The target is a reverse transcriptase zinc-binding domain-containing protein from Mycena, possibly just one domain of it.

Target sequence: MPSSKFRKLTSSLPRKHSSLLFQLRSQHAPLAKHLFRLKKAPSPICQCCGLHEETVAHFLHFCPAHTHARRILRATNRLAAHTKHLLTDASILPDFFIFIQRSGRFHAVYGDFRELERPEEK

Starting antibody Fv, with its heavy chain (HC) and light chain (LC) each numbered sequentially: VH: EVQLLESGGGLVQPGGSLRLSCAASGFTFSDYIMSWVRQAPGKGLEWVSAIDSGGTTTYYADSVKGRFTISRDNSKNTLYLQMNSLRAEDTAVYYCAKTSPTYPGFDFWGQGTLVTVSS VL: DIVMTQSPDSLAVSLGERATINCKSSQSLIIPKINKDVLAWYQQKPGQPPKLLIYWASTRESGVPDRFSGSGSGTDFTLTISSLQAEDVAVYYCQQFSVKSSTFGQGTKVEIK

Folding the sequences together gives this model.
Amino acid sequence: MPSSKFRKLTSSLPRKHSSLLFQLRSQHAPLAKHLFRLKKAPSPICQCCGLHEETVAHFLHFCPAHTHARRILRATNRLAAHTKHLLTDASILPDFFIFIQRSGRFHAVYGDFRELERPEEK
Amino acid sequence: EVQLLESGGGLVQPGGSLRLSCAASGFTFSDYIMSWVRQAPGKGLEWVSAIDSGGTTTYYADSVKGRFTISRDNSKNTLYLQMNSLRAEDTAVYYCAKTSPTYPGFDFWGQGTLVTVSS
Amino acid sequence: DIVMTQSPDSLAVSLGERATINCKSSQSLIIPKINKDVLAWYQQKPGQPPKLLIYWASTRESGVPDRFSGSGSGTDFTLTISSLQAEDVAVYYCQQFSVKSSTFGQGTKVEIK
């Protein structure tokens, strides 16, 4: 169940962004390993790189197919290397969803993710 | 330190069965895809089989499909290869090999165990 | 199936001289999203398991001496030993890596002339 901290974190996000964020935090994002368990994908192996099962951790931190986008995210915010901050820190979320958009990984399920307003510009 | 230790090799007649084991230590075994690779005496390397980190998805070379079964027990840090209907062509040293999630290659190999299939 | 072909099958090189091993794949090994080749090189000394030398076609594994280098892309790859040492006597294998199916070259035996 979403915590009060999660509801506060996501209160100003579009529904699409908050839904994906919740799925990533709960290990229920539409990535190959999860979809394979649901019999919605033919293989748990990451289709982007072929080197490992596509878990949330593989997508966020290890998949070499997303190295360029991930490098940009980490250059913008040092704390983005830590899973705890990456999925829980409001200041990271605009750049995190740019990473999501650049990856293209969720486009088939969610379409495009629009850029979020940064806190200091509101 | 990463260690992979194969066992269970030996002499067997054609049509017989053997079960190979690979004991893993020095890494979180349950995080990695594991493979078997074999090498016939005096010959090159041949990939045999792989199993995903959870043990639910398996892959086989055509030469062994239907005869060999890869499995793992993550609570015991052990990889297995059940070999049935053995043929002379299966005579080889069998290696246990570890993969990486970030680059292509088998970064650690065991010392191998010899399987000889002979009348 | 991807066929990996090495040349030569054997090679004799004087100590301190350059050894060059070629590997050709039957189809491109580039992963488009990564723009890198799923190609690895291994060294196998007599009585020992293979040892990973090179991955991504040109990246040395930790602890591998810098006299070993890999080059090439797509279908044509090269392993070079810039100054052969006595401990480099071995069989060398290239590999197209796949979790679902891998193939190795037939091997190249390197000896001291």

All structures and binding outcomes here are computed predictions, not measurements.

## Mutant 1: HC D31Y/D52N

HC Asp31, in CDR-H1, makes a backbone hydrogen bond with target His52. HC Asp52, in CDR-H2, rests against target Glu53, placing like charges close together.

D31Y/D52N leaves the antibody a weaker predicted binder than the starting design, which is kept. HC Tyr31 retains the backbone bond, and HC Asn52 replaces the charge conflict with a hydrogen bond to target Glu53. These contacts look favorable and do not explain the loss.

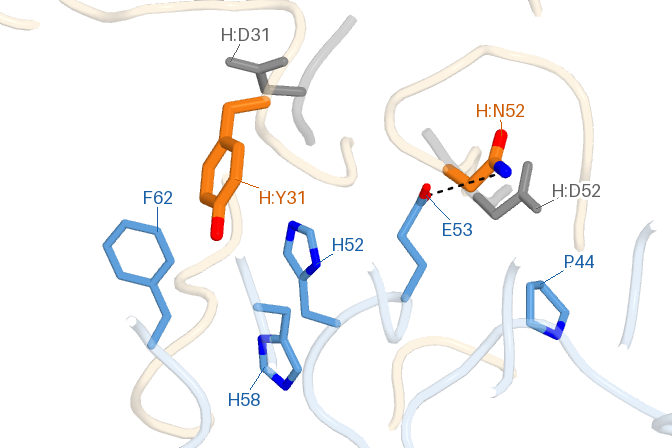
HC D31Y/D52N near target Pro44, His52, Glu53, His58 and Phe62, with old side chains in gray, new ones in orange and target residues in blue. The close-ups each come from a single predicted structure, whose polar contacts are dashed; the text follows the consensus of the predictions, so the two can differ.

## Mutant 2: LC K33T/V99T

LC Lys33, in CDR-L1, lies against target Cys48, while LC Val99, in CDR-L3, touches target Ile45 and Leu51.

For predicted binding, K33T/V99T is very harmful, and no reliable complex emerges. Threonine has less reach than lysine, and in place of valine it puts a hydroxyl beside hydrophobic side chains. Either change could be responsible.

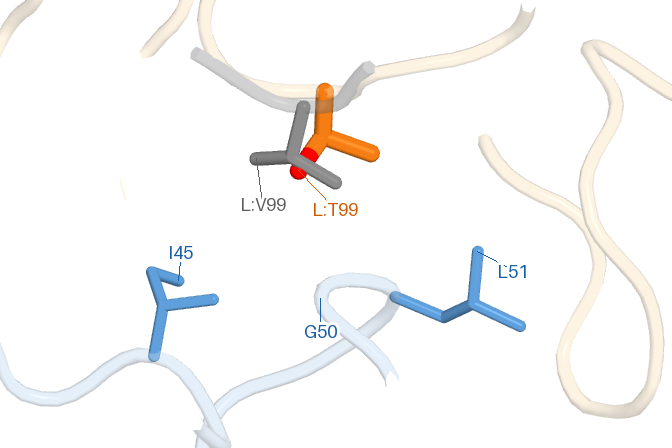
LC V99T, overlaid on the earlier design's pose, with target Ile45, Gly50 and Leu51.

## Mutant 3: HC P104Y

HC Pro104, in CDR-H3, sits against target Leu51.

Following P104Y, the complex shows severely impaired predicted binding, and the antibody's position becomes uncertain. This lone mutation suggests that the compact proline matters: tyrosine may be too large for the space beside target Leu51, or the loop may need proline's backbone constraint.

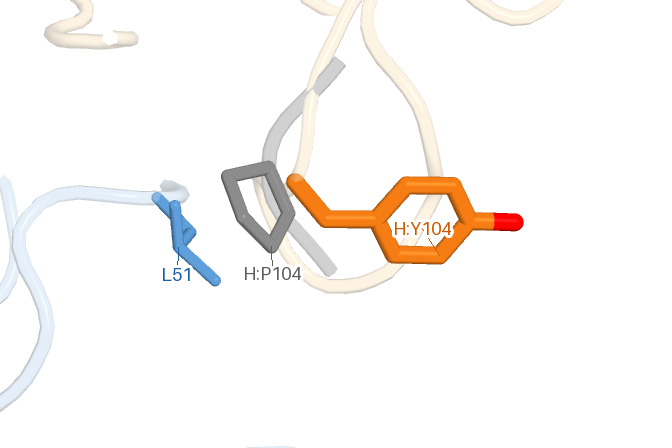
HC P104Y, superimposed on the earlier design's pose, beside target Leu51.

## Mutant 4: LC I31S/F97Y

LC Ile31, in CDR-L1, contacts target Cys49, and LC Phe97, in CDR-L3, leans on target Leu51.

Relative to the best design so far, predicted binding deteriorates with I31S/F97Y. The modelled arrangement is too uncertain to assign contacts. Both mutations introduce a hydroxyl at a nonpolar contact, and serine also gives up bulk, so poorer hydrophobic packing is a plausible cause.

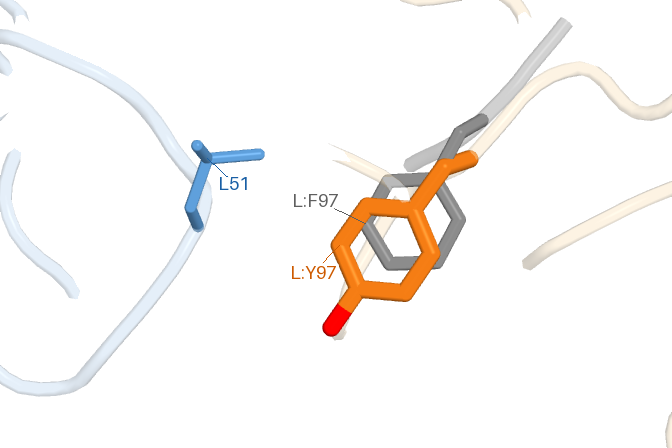
LC F97Y beside target Leu51.

## Mutant 5: HC S53L with LC V99I

HC Ser53, in CDR-H2, hydrogen-bonds to target Glu53 through both side-chain and backbone interactions. LC Val99 touches target Ile45 and Leu51.

The pair leaves the antibody a much weaker predicted binder, without a dependable pose. Leucine cannot supply serine's hydroxyl bond, and the larger isoleucine may crowd its neighbors. Their separate effects are unknown.

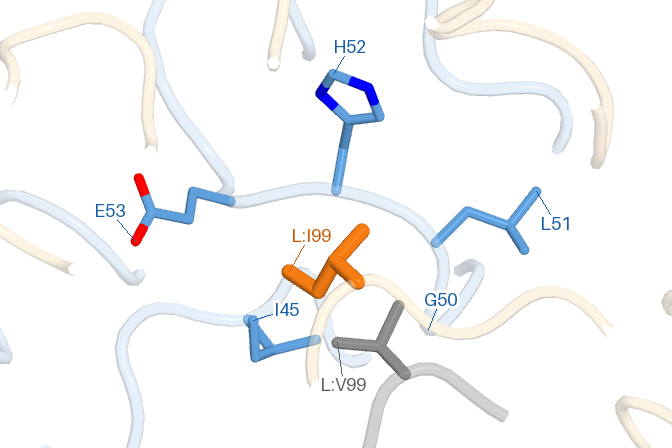
LC V99I with target Ile45, Gly50, Leu51, His52 and Glu53.

## Mutant 6: HC I33T with LC I34L

HC Ile33, in CDR-H1, rests on target His52. LC Ile34, in CDR-L1, covers target Cys49, Pro64 and Ala65.

For binding to the target, this combination is predicted to be highly damaging, and it yields no trustworthy structure. Threonine offers the histidine ring less nonpolar surface, whereas leucine keeps isoleucine's size and changes its branching. The HC mutation is the bigger chemical change, but this mutant cannot apportion the loss.

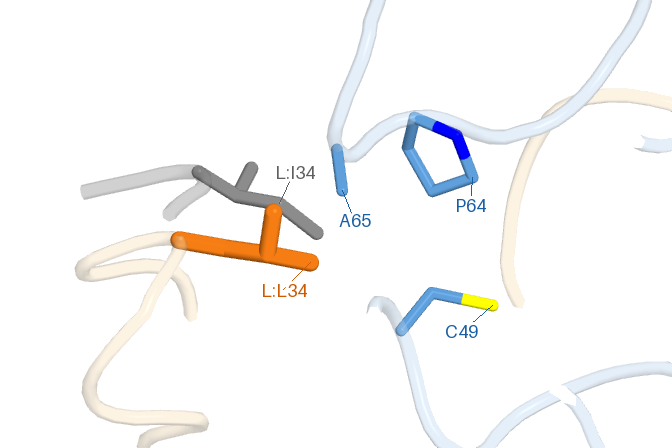
LC I34L with target Cys49, Pro64 and Ala65.

## Mutant 7: HC I33E/S53R

These mutations put charges at HC Ile33, which touches target His52, and HC Ser53, which hydrogen-bonds to target Glu53.

Following I33E/S53R, the complex shows greatly impaired computed binding and cannot be modelled with confidence. Arginine might pair with target Glu53 in principle, but it is far longer than serine and could be repelled by target Lys33. The new glutamate may likewise be unwelcome near target Glu53. The starting design remains the best so far.

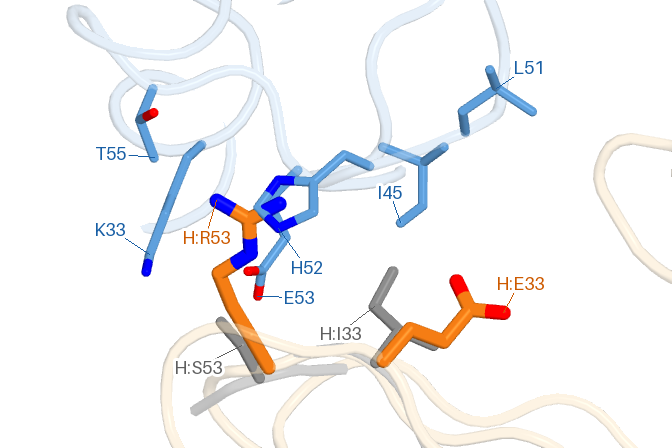
HC I33E/S53R, placed on the earlier design's pose, with target Lys33, Ile45, Leu51, His52, Glu53 and Thr55.

## Mutant 8: HC P101Q

HC Pro101, in CDR-H3, lies against target His52.

Relative to the best design so far, predicted binding improves with P101Q, which is carried forward. HC Gln101 hydrogen-bonds to target His52 and His58 and packs against target His52 and Phe62. The likely advantage is a longer side chain whose amide can engage histidines, which proline cannot do.

Nearby contacts shift as well. The backbone hydrogen bond with target His52 passes from HC Asp31 to HC Ile33, and HC Asp52 stops packing against target Glu53, although their charges stay close.

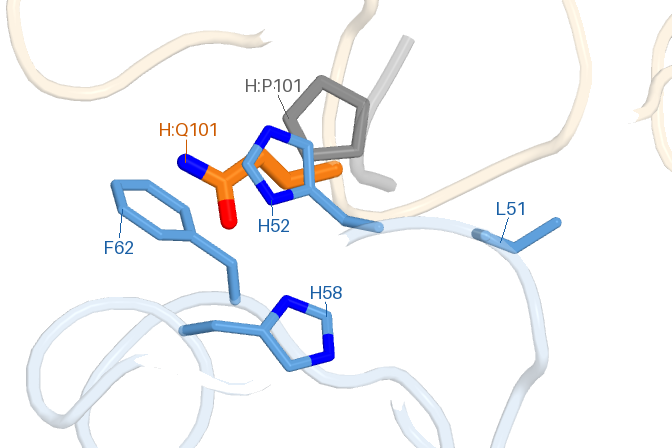
HC P101Q with target Leu51, His52, His58 and Phe62.

## Mutant 9: LC K33R

LC Lys33 rests against target Cys48.

K33R leaves the antibody about as good a predicted binder, and lysine is retained. Arginine makes the same contact, suggesting that either long, positively charged side chain serves here.

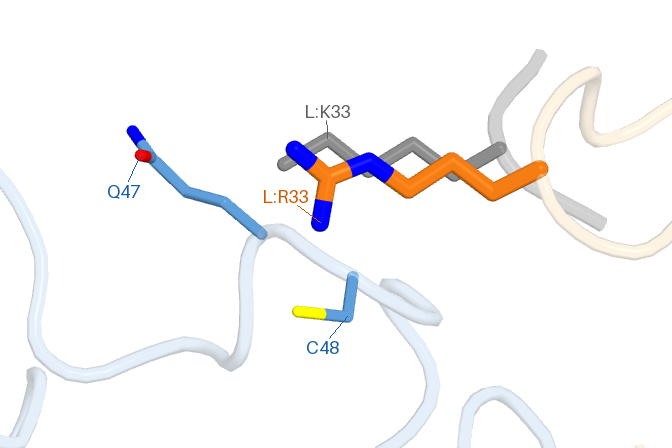
LC K33R beside target Gln47 and Cys48.

## Mutant 10: HC Y32D

HC Tyr32, in CDR-H1, only grazes target His52 and Phe62.

For predicted binding, Y32D is essentially inconsequential, and it is not adopted. HC Asp32 just brushes target His52. The backbone bond with that histidine returns from HC Ile33 to HC Asp31, and HC Asp52 replaces HC Ile33 in packing against target Glu53. HC Ser53 also loses a hydrogen bond to target Lys33. These gains and losses may roughly cancel.

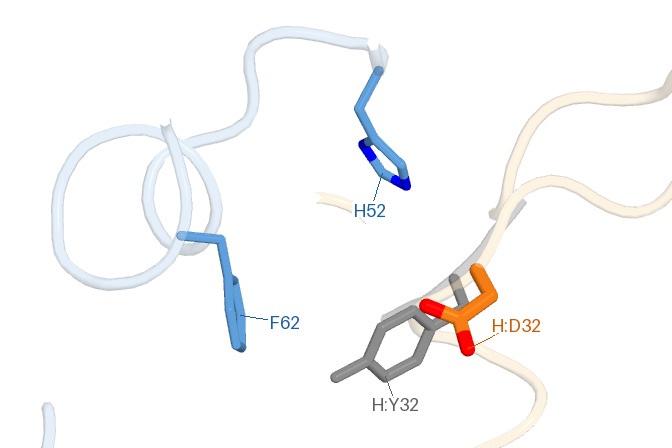
HC Y32D with target His52 and Phe62.

## Mutant 11: HC Y32S

The same HC Tyr32, in marginal contact with target His52 and Phe62, now becomes serine.

Following Y32S, the complex shows sharply impaired predicted binding, with no credible pose. Loss of the aromatic ring cannot be the whole reason, since aspartate is tolerated. The contacts do not explain the difference.

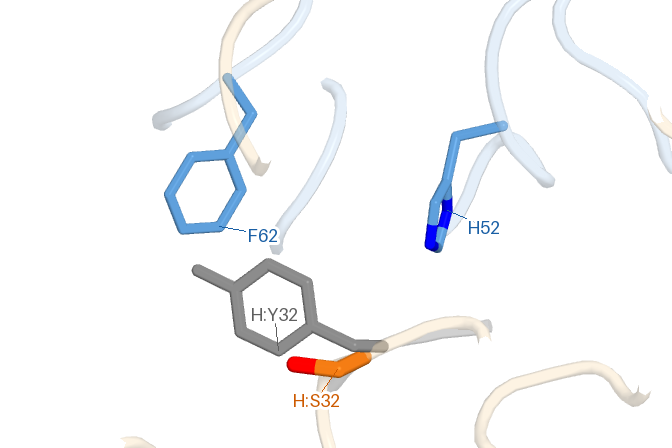
HC Y32S, overlaid on the earlier design's pose, with target His52 and Phe62.

## Mutant 12: LC I34L

LC Ile34, which covers target Cys49, Pro64 and Ala65, is mutated on its own this time.

Relative to the best design so far, predicted binding stays about the same with I34L, so isoleucine remains. Leucine touches the same residues, and this patch apparently accepts either shape. That points to HC I33T as the likelier problem in mutant 6, although that mutant lacked HC P101Q.

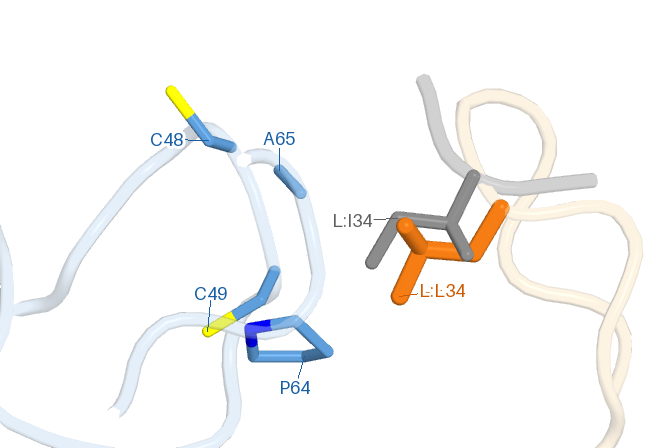
LC I34L with target Cys48, Cys49, Pro64 and Ala65.

## Mutant 13: LC I31W/V99P

LC Ile31 touches target Cys49, and LC Val99 contacts target Ile45 and Leu51.

I31W/V99P leaves the antibody a stronger predicted binder, and both mutations join HC P101Q in the best design so far. LC Trp31 spreads over target Gln47, Cys49 and Gly50 and hydrogen-bonds to the backbone of target Gln47 and Cys48. LC Pro99 keeps valine's contacts and also reaches target His52, while LC Ile34 loses touch with target Pro64.

Tryptophan's broad ring and NH donor seem suited to the exposed backbone of this loop, and proline may stiffen CDR-L3 while staying nonpolar. Neither is tested alone, so the gain belongs to the pair.

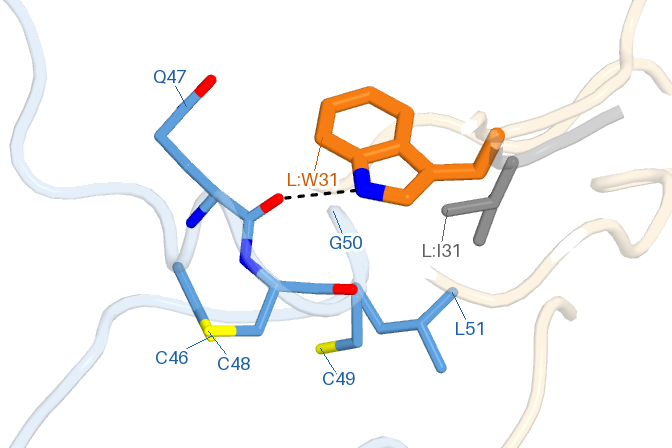
LC I31W with target Cys46, Gln47, Cys48, Cys49, Gly50 and Leu51.

## Mutant 14: HC D52Y/Y103Q

HC Asp52 still sits near the like charge of target Glu53. HC Tyr103, in CDR-H3, makes only glancing contact with target Leu51.

For predicted binding, D52Y/Y103Q is beneficial, and both mutations are kept. HC Tyr52 packs against target Pro44, Ile45 and Glu53, while HC Gln103 remains marginal. HC Gln101 loses its hydrogen bond to target His52, and LC Pro99 its contact with that residue.

Trading charge repulsion for aromatic packing is a plausible reason, though Y103Q may contribute. Removing the charge does not guarantee a gain, as mutant 1 also removes it and fares worse.

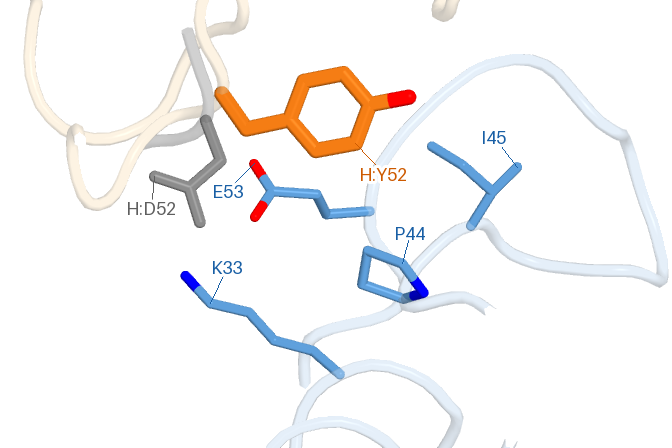
HC D52Y with target Lys33, Pro44, Ile45 and Glu53.

## The best design and what the target favors

The overall best design carries HC D52Y/P101Q/Y103Q and LC I31W/V99P. Its modelled interface is confident, and it is predicted to bind far better than the starting design.

Final sequence: VH: EVQLLESGGGLVQPGGSLRLSCAASGFTFSDYIMSWVRQAPGKGLEWVSAIYSGGTTTYYADSVKGRFTISRDNSKNTLYLQMNSLRAEDTAVYYCAKTSQTQPGFDFWGQGTLVTVSS VL: DIVMTQSPDSLAVSLGERATINCKSSQSLIWPKINKDVLAWYQQKPGQPPKLLIYWASTRESGVPDRFSGSGSGTDFTLTISSLQAEDVAVYYCQQFSPKSSTFGQGTKVEIK

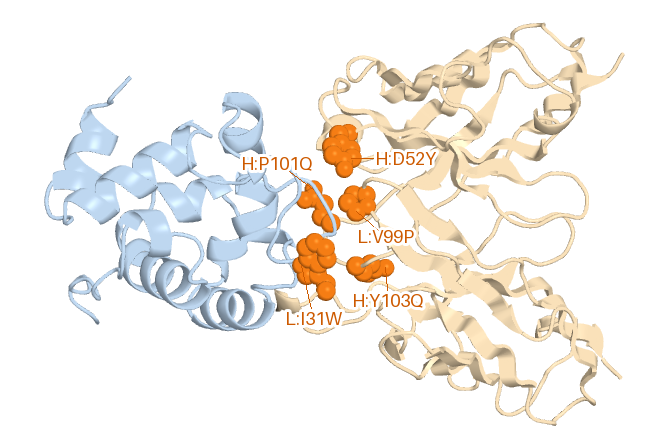
The whole final complex, with the target in pale blue, the binder in pale orange and side chains that differ from the start as orange spheres.

The predictions favor a nonpolar surround for target Leu51, supplied by HC Pro104 and LC Trp56, Phe97 and Pro99. Along the target's neighboring cysteine-rich loop, they favor tryptophan at LC 31, tested together with LC Pro99. They accept lysine or arginine at LC 33 and isoleucine or leucine at LC 34.

Around target His52, His58 and Phe62, the clearest preference is for the reach and hydrogen bonding of glutamine at HC 101, with HC Ile33 packing against the first histidine and HC Thr102 against the phenylalanine. Beside target Glu53, the favored arrangement is an uncharged aromatic at HC 52, tested together with HC Gln103, and a small hydrogen-bonding serine at HC 53.

The predictions argue most directly against tyrosine at HC 104 and serine at HC 32. On the weaker evidence of paired mutations, they also discourage polar or charged residues at HC 33, bulky ones at HC 53, and hydroxyl-bearing replacements at the nonpolar contacts of LC 31, 97 and 99.